How does a small protein cover a largely hydrophobic surface while also accommodating the charged and polar groups scattered across it? That is the problem posed by this site on a SKP1-like protein from the PACMAD clade of grasses, where helices and loops present aliphatic and aromatic side chains alongside acids, bases and amides.

The target sequence, which may be one domain of the protein, is: MAAADSCDGISTSGGGWEKTVTLVSSDDARFEVREAAASLSQTVRRMIRAGGDGGIPLPKVDARTLSTVLEYCNKHAAVPAPAPESSSAEAAAVDLEWFDKELMHVDLATLCSLIRAADYLEVAGLLDLTCKTVADMIKSKTAEEIRQMFGIQNDFTPEEEEQLSRENAGVFE

The starting design, a 70-residue minibinder with three helices, is: MRRRLTPAARRRLRELRRRFSDPSRGGALFLLIFPAEVLNAGRIDYDDLPPEDRAEFIQILKDAVAAMEQ

Every structure and outcome described here is computed, and none is measured. Each round applies one or two mutations to the incumbent, the best design so far. Mutations always refer to the binder.

Round 1 tests F20E in helix 1, where Phe20 rests against target Phe156. For binding to the target, the mutation is predicted to be inconsequential, and the starting design remains the incumbent. Glu20 finds no lasting partner on the target. Since the ring can go without evident cost, this aromatic contact probably contributes little.

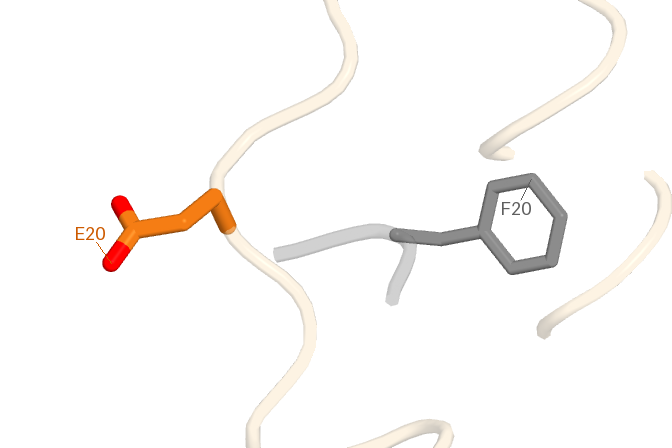
F20E, with the old binder laid onto the new pose, shows the old side chain in gray and the new in orange; target residues, blue in close-ups, are too distant to be drawn here. The close-ups each come from a single predicted structure, whose polar contacts are dashed; the text follows the consensus of the predictions, so the two can differ.

Round 2 combines R12E+L61Q. Arg12 in helix 1 forms a salt bridge with target Glu167, and Leu61 in helix 3 touches target Cys131 and Val134. Under this variant, interaction with the target is expected to be disfavored, so the incumbent stays. Glu12 loses the salt bridge and only grazes target Gln163, while Gln61 keeps the leucine's neighbors. Reversing a charge near an acid could be costly, as could placing an amide on a nonpolar patch, and this round cannot separate the two.

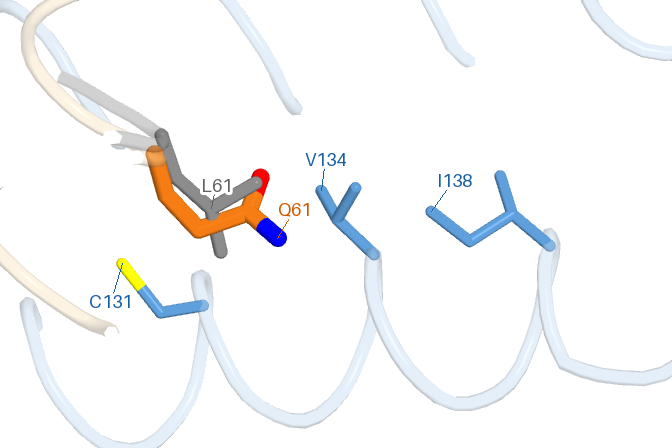
L61Q is shown with target Cys131, Val134 and Ile138.

Round 3 returns to binder Phe20, the neighbor of target Phe156, with F20Y. Relative to the incumbent, the mutation seems to leave modelled complex formation unaffected, and it is not kept. Tyr20 touches target Phe156 and Leu164, while binder Leu61 loses contact with target Val134. With glutamate and tyrosine both tolerated, position 20 appears permissive.

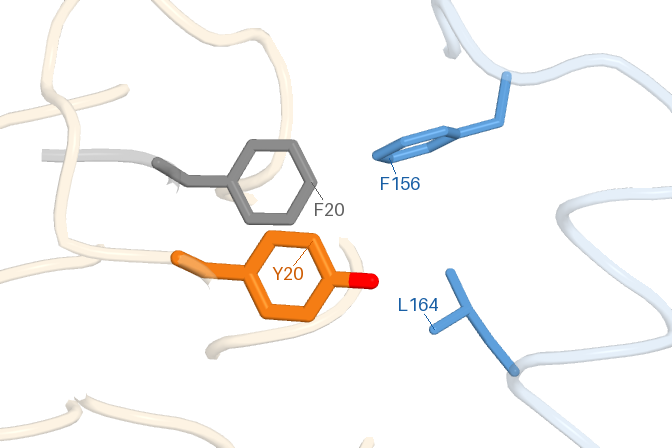
F20Y is shown with target Phe156 and Leu164.

Round 4 tries L29I in helix 2, where Leu29 lies among target Ile146, Arg147, Ile152 and Asn154. Predicted affinity stays level, and the incumbent is unchanged. Ile29 retains all these partners except Asn154. An isomer of leucine presumably fills the hydrophobic part of this space about as well.

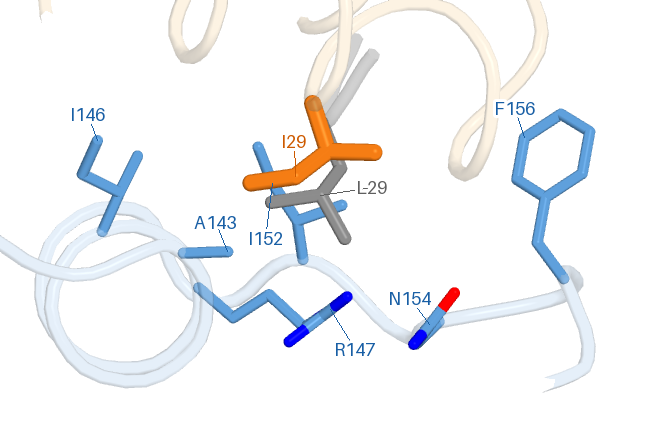
L29I is shown with target Ala143, Ile146, Arg147, Ile152, Asn154 and Phe156.

Round 5 pairs A9Q+V65P. Ala9 in helix 1 touches target Val171, and Val65 in helix 3 sits against target Cys112, Ile115 and Arg116. The pair is predicted to make a looser binder and is dropped. The binder shifts on the target, with Gln9 only brushing target Val171 and Pro65 scarcely reaching target Arg116. Proline lacks the backbone NH that a helix uses for hydrogen bonding, making it the natural suspect, although the larger side chain at position 9 may also contribute.

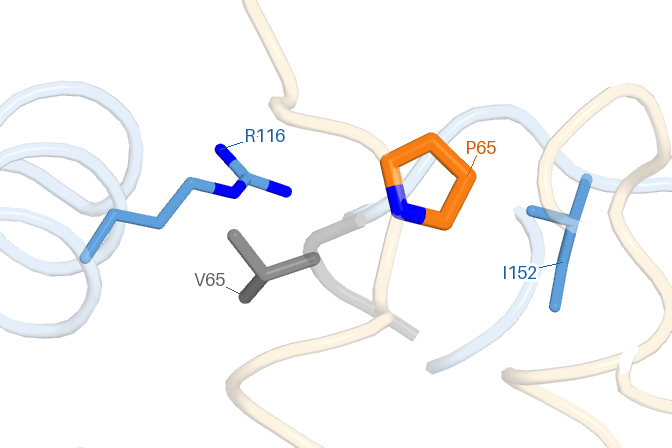
V65P is shown with target Arg116 and Ile152, with the old binder laid onto the new pose.

Round 6 tests A41R in helix 2, where Ala41 hardly reaches target Phe172. For binding, the mutation is predicted to be highly beneficial, and the variant becomes the incumbent. Arg41 now lies against that ring. Elsewhere, binder Arg12 gains a hydrogen bond to target Asn168, and binder Phe34 and Ile58 pick up target Val171 and Asp128, respectively. The long side chain plausibly closes a gap, and its guanidinium group may add a cation–π interaction, the attraction between a positive charge and an aromatic face.

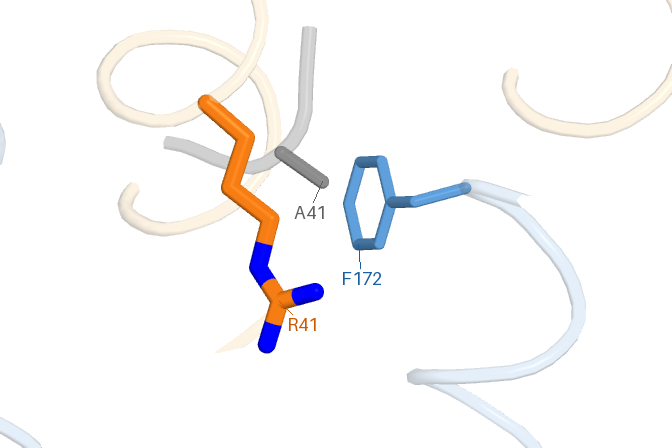
A41R is shown with target Phe172.

Round 7 makes F34N in helix 2, where Phe34 contacts target Asn168, Val171 and Phe172. Under this variant, interaction is expected to be disfavored, and the phenylalanine stays. Asn34 forms a hydrogen bond to target Asn168 but gives up the nonpolar partners. A new hydrogen bond must replace bonds to water, so its net gain is probably too small to repay the lost hydrophobic contact.

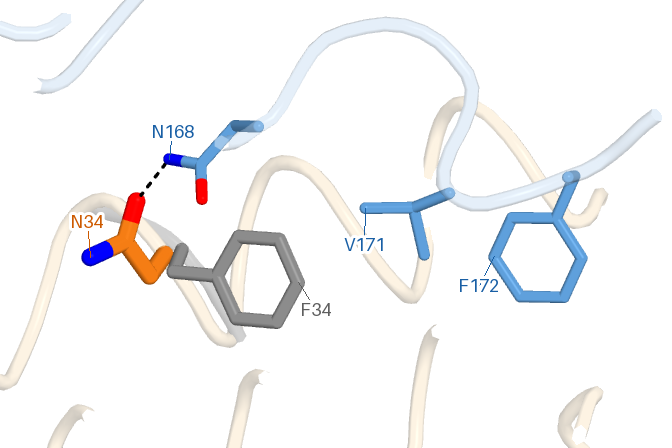
F34N is shown with target Asn168, Val171 and Phe172.

Round 8 tries L61F, at the helix 3 leucine that touches target Cys131 and Val134. Relative to the incumbent, the mutation seems to favor modelled complex formation, and it is carried forward with A41R. Phe61 keeps the old partners and extends to target Ala135 and Ile138. The likely explanation is that this nonpolar face of the target helix has room that leucine leaves unfilled.

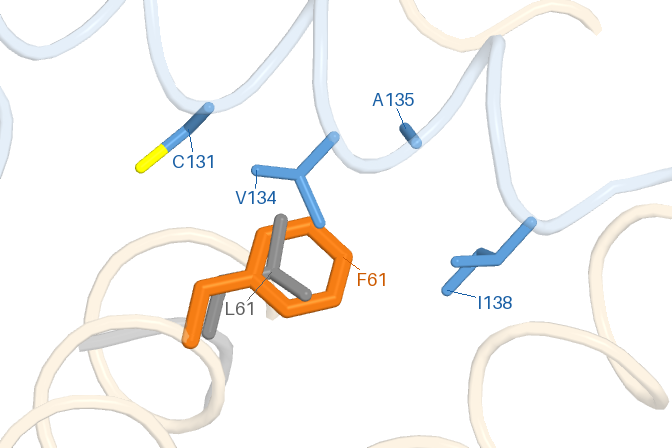
L61F is shown with target Cys131, Val134, Ala135 and Ile138.

Round 9 tests E69S near the end of helix 3, where Glu69 forms a salt bridge with target Arg116. Computed affinity stays level, so the incumbent holds. Ser69 makes only marginal contact with the arginine, and the bridge is gone. An ion pair at a helix end may be worth little, because such ends tend to fray and water competes for both charges.

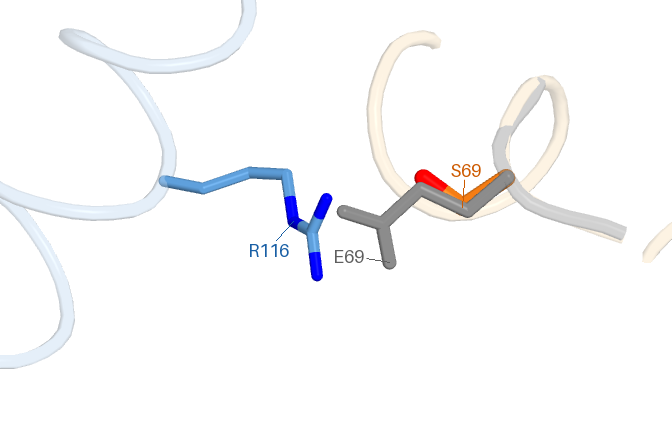
E69S is shown with target Arg116.

Round 10 applies R41M to the binder arginine lying against target Phe172. The mutation is predicted to make a looser binder, and Arg41 is retained. Met41 still touches the same ring, so contact alone does not explain the difference. That arginine outperforms both alanine and methionine suggests that its charge or its flat guanidinium group matters in addition to its reach.

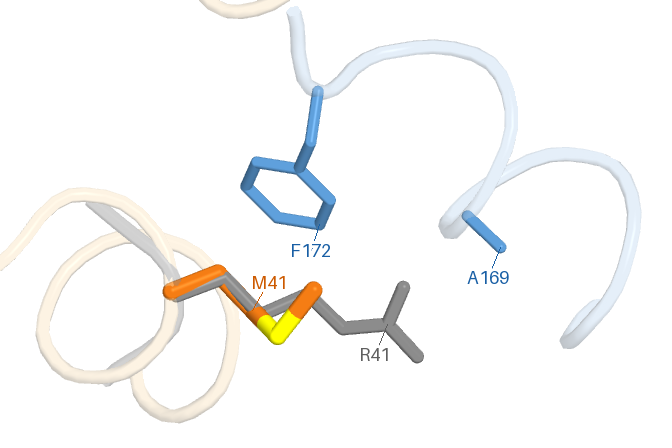
R41M is shown with target Ala169 and Phe172.

Round 11 combines L29M+A36V in helix 2. Here binder Leu29 contacts target Ile146, Arg147 and Ile152, and binder Ala36 touches target Ile138. For binding, the pair is predicted to be very harmful, and it is discarded. Met29 touches target Ile152 and Asn154 but leaves Ile146 and Arg147, while Val36 meets target Ala135, Ile138 and Lys139. Binder Leu32 also loses target Ile146, and binder Phe34 loses target Val171 and Phe172. The branched valine may wedge helix 2 out of place, or the flexible methionine may anchor it less well; neither effect is isolated.

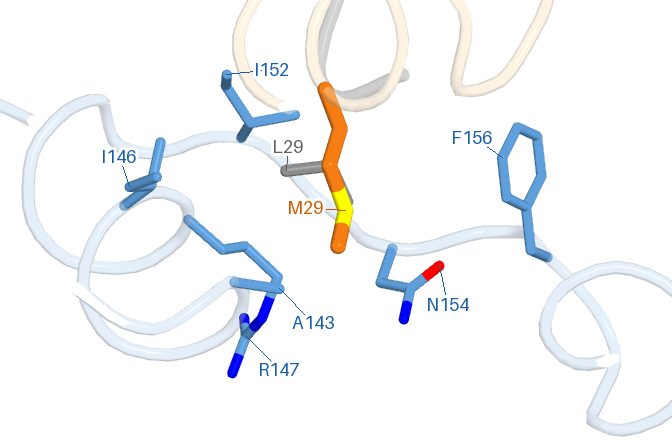
L29M is shown with target Ala143, Ile146, Arg147, Ile152, Asn154 and Phe156.

Round 12 pairs A8R+F30Q. Ala8 in helix 1 only skims target Val171, and Phe30 in helix 2 rests on target Phe156 and Leu164. Under this variant, interaction is expected to be favored, and both mutations join the incumbent. Arg8 lies against target Val171 and donates hydrogen bonds to the backbone of target Gly170 and Glu173, while Gln30 keeps the phenylalanine's partners. Arginine suits the free backbone oxygens around a helix's C-terminal end, which offers a plausible reason, but the gain can be assigned only to the pair.

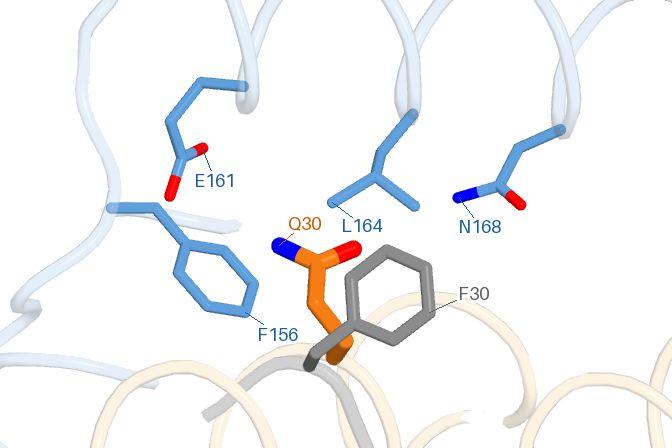
F30Q is shown with target Phe156, Glu161, Leu164 and Asn168.

Round 13 tests A36I+V65E. Binder Ala36 touches target Ile138, and binder Val65 contacts target Cys112, Ile115 and Arg116. Relative to the incumbent, the pair seems to strongly disfavor modelled complex formation, and it is not kept. Ile36 spreads onto target Ala135 and Lys139, while binder Leu39 loses both and binder Tyr46 loses the alanine. Glu65 gains a salt bridge to target Arg116 but loses target Ile115. Bulk at position 36 may displace its neighbors, and a carboxylate at 65 may be costly to bury. Both enlargements of Ala36 accompany large predicted losses, though each comes with another mutation.

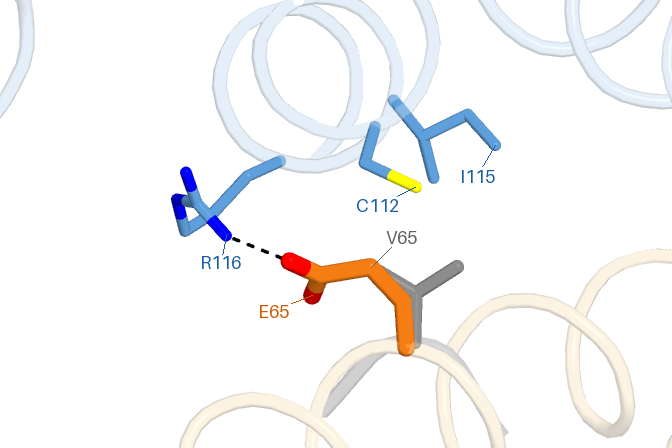
V65E is shown with target Cys112, Ile115 and Arg116.

Round 14 makes L32Q+R41S in helix 2, where Leu32 sits against target Ile146 and Phe150, and Arg41 against target Phe172. Predicted affinity falls sharply, and the incumbent stands. The binder settles into a shifted position, with Gln32 only grazing target Ile146 and Ile152, and Ser41 faintly touching target Asn168, Val171 and Phe172. Removing the arginine probably accounts for some of the loss, given rounds 6 and 10, and making position 32 polar may weaken another anchor on the same helix.

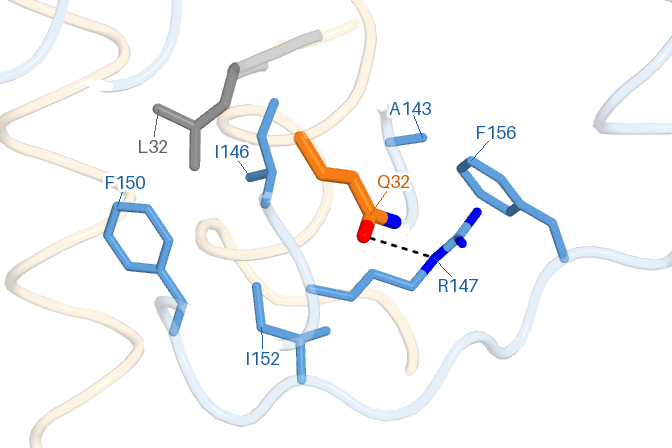
L32Q is shown with target Ala143, Ile146, Arg147, Phe150, Ile152 and Phe156.

Round 15 combines D47E+M68I. Asp47, in a binder loop, forms a salt bridge with target Lys132, and Met68 in helix 3 touches target Phe150 and Ile152. The pair is predicted to make the binder neither tighter nor looser, and it is not adopted. Glu47 still touches the lysine but without the bridge, and Ile68 keeps the methionine's partners. New hydrogen bonds link binder Ser24 to target Asp155 and the backbone of binder Val65 to target Arg116. Both mutations preserve chemical character, and small gains and losses may cancel.

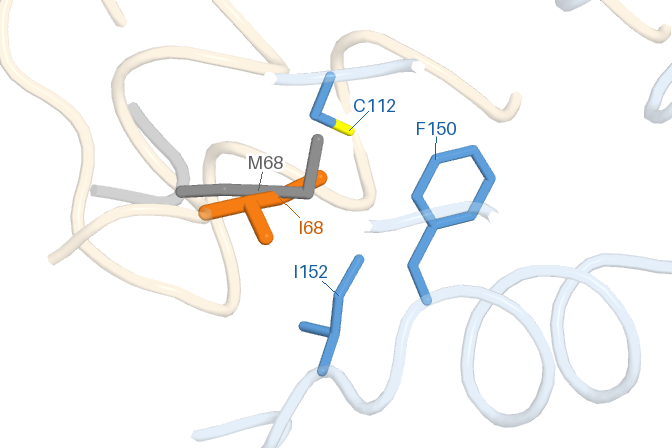
M68I is shown with target Cys112, Phe150 and Ile152.

The best design overall is the incumbent from round 12, carrying A8R+F30Q+A41R+L61F. It is predicted to bind far better than the starting design, and its interface is modelled with confidence.

Its sequence is: MRRRLTPRARRRLRELRRRFSDPSRGGALQLLIFPAEVLNRGRIDYDDLPPEDRAEFIQIFKDAVAAMEQ

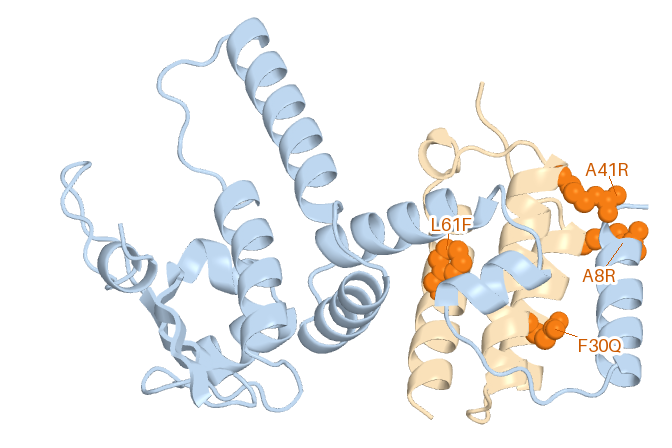
The whole final complex is shown with the target in pale blue, the binder in pale orange and the side chains that differ from the start as orange spheres.

What does this target want from a binder? The predictions favor a hydrophobic core on binder helices 2 and 3. The clearest cases are aromatic: Phe34 against target Val171 and Phe172, and Phe61 along the target helix from Cys131 to Ile138. Leucine or isoleucine serves at binder position 29. Evidence from paired mutations, which is less certain, supports nonpolar side chains at 32 and 65 and a small one at 36.

Around the target's C-terminal end, the predictions favor arginine, above all binder Arg41 against target Phe172. Binder Arg8, tested only together with Gln30, reaches the target backbone there, and binder Arg12 beside target Glu167 may be worth keeping. Binder positions 20, 47, 68 and 69 tolerate the changes tried, even when a salt bridge is lost.

The predictions argue against trading the ring at 34 for a small amide, or the arginine at 41 for a neutral side chain. More tentatively, they discourage methionine at 29, branched bulk at 36, an acid at 12, polar groups at 32, 61 and 65, and proline within helix 3.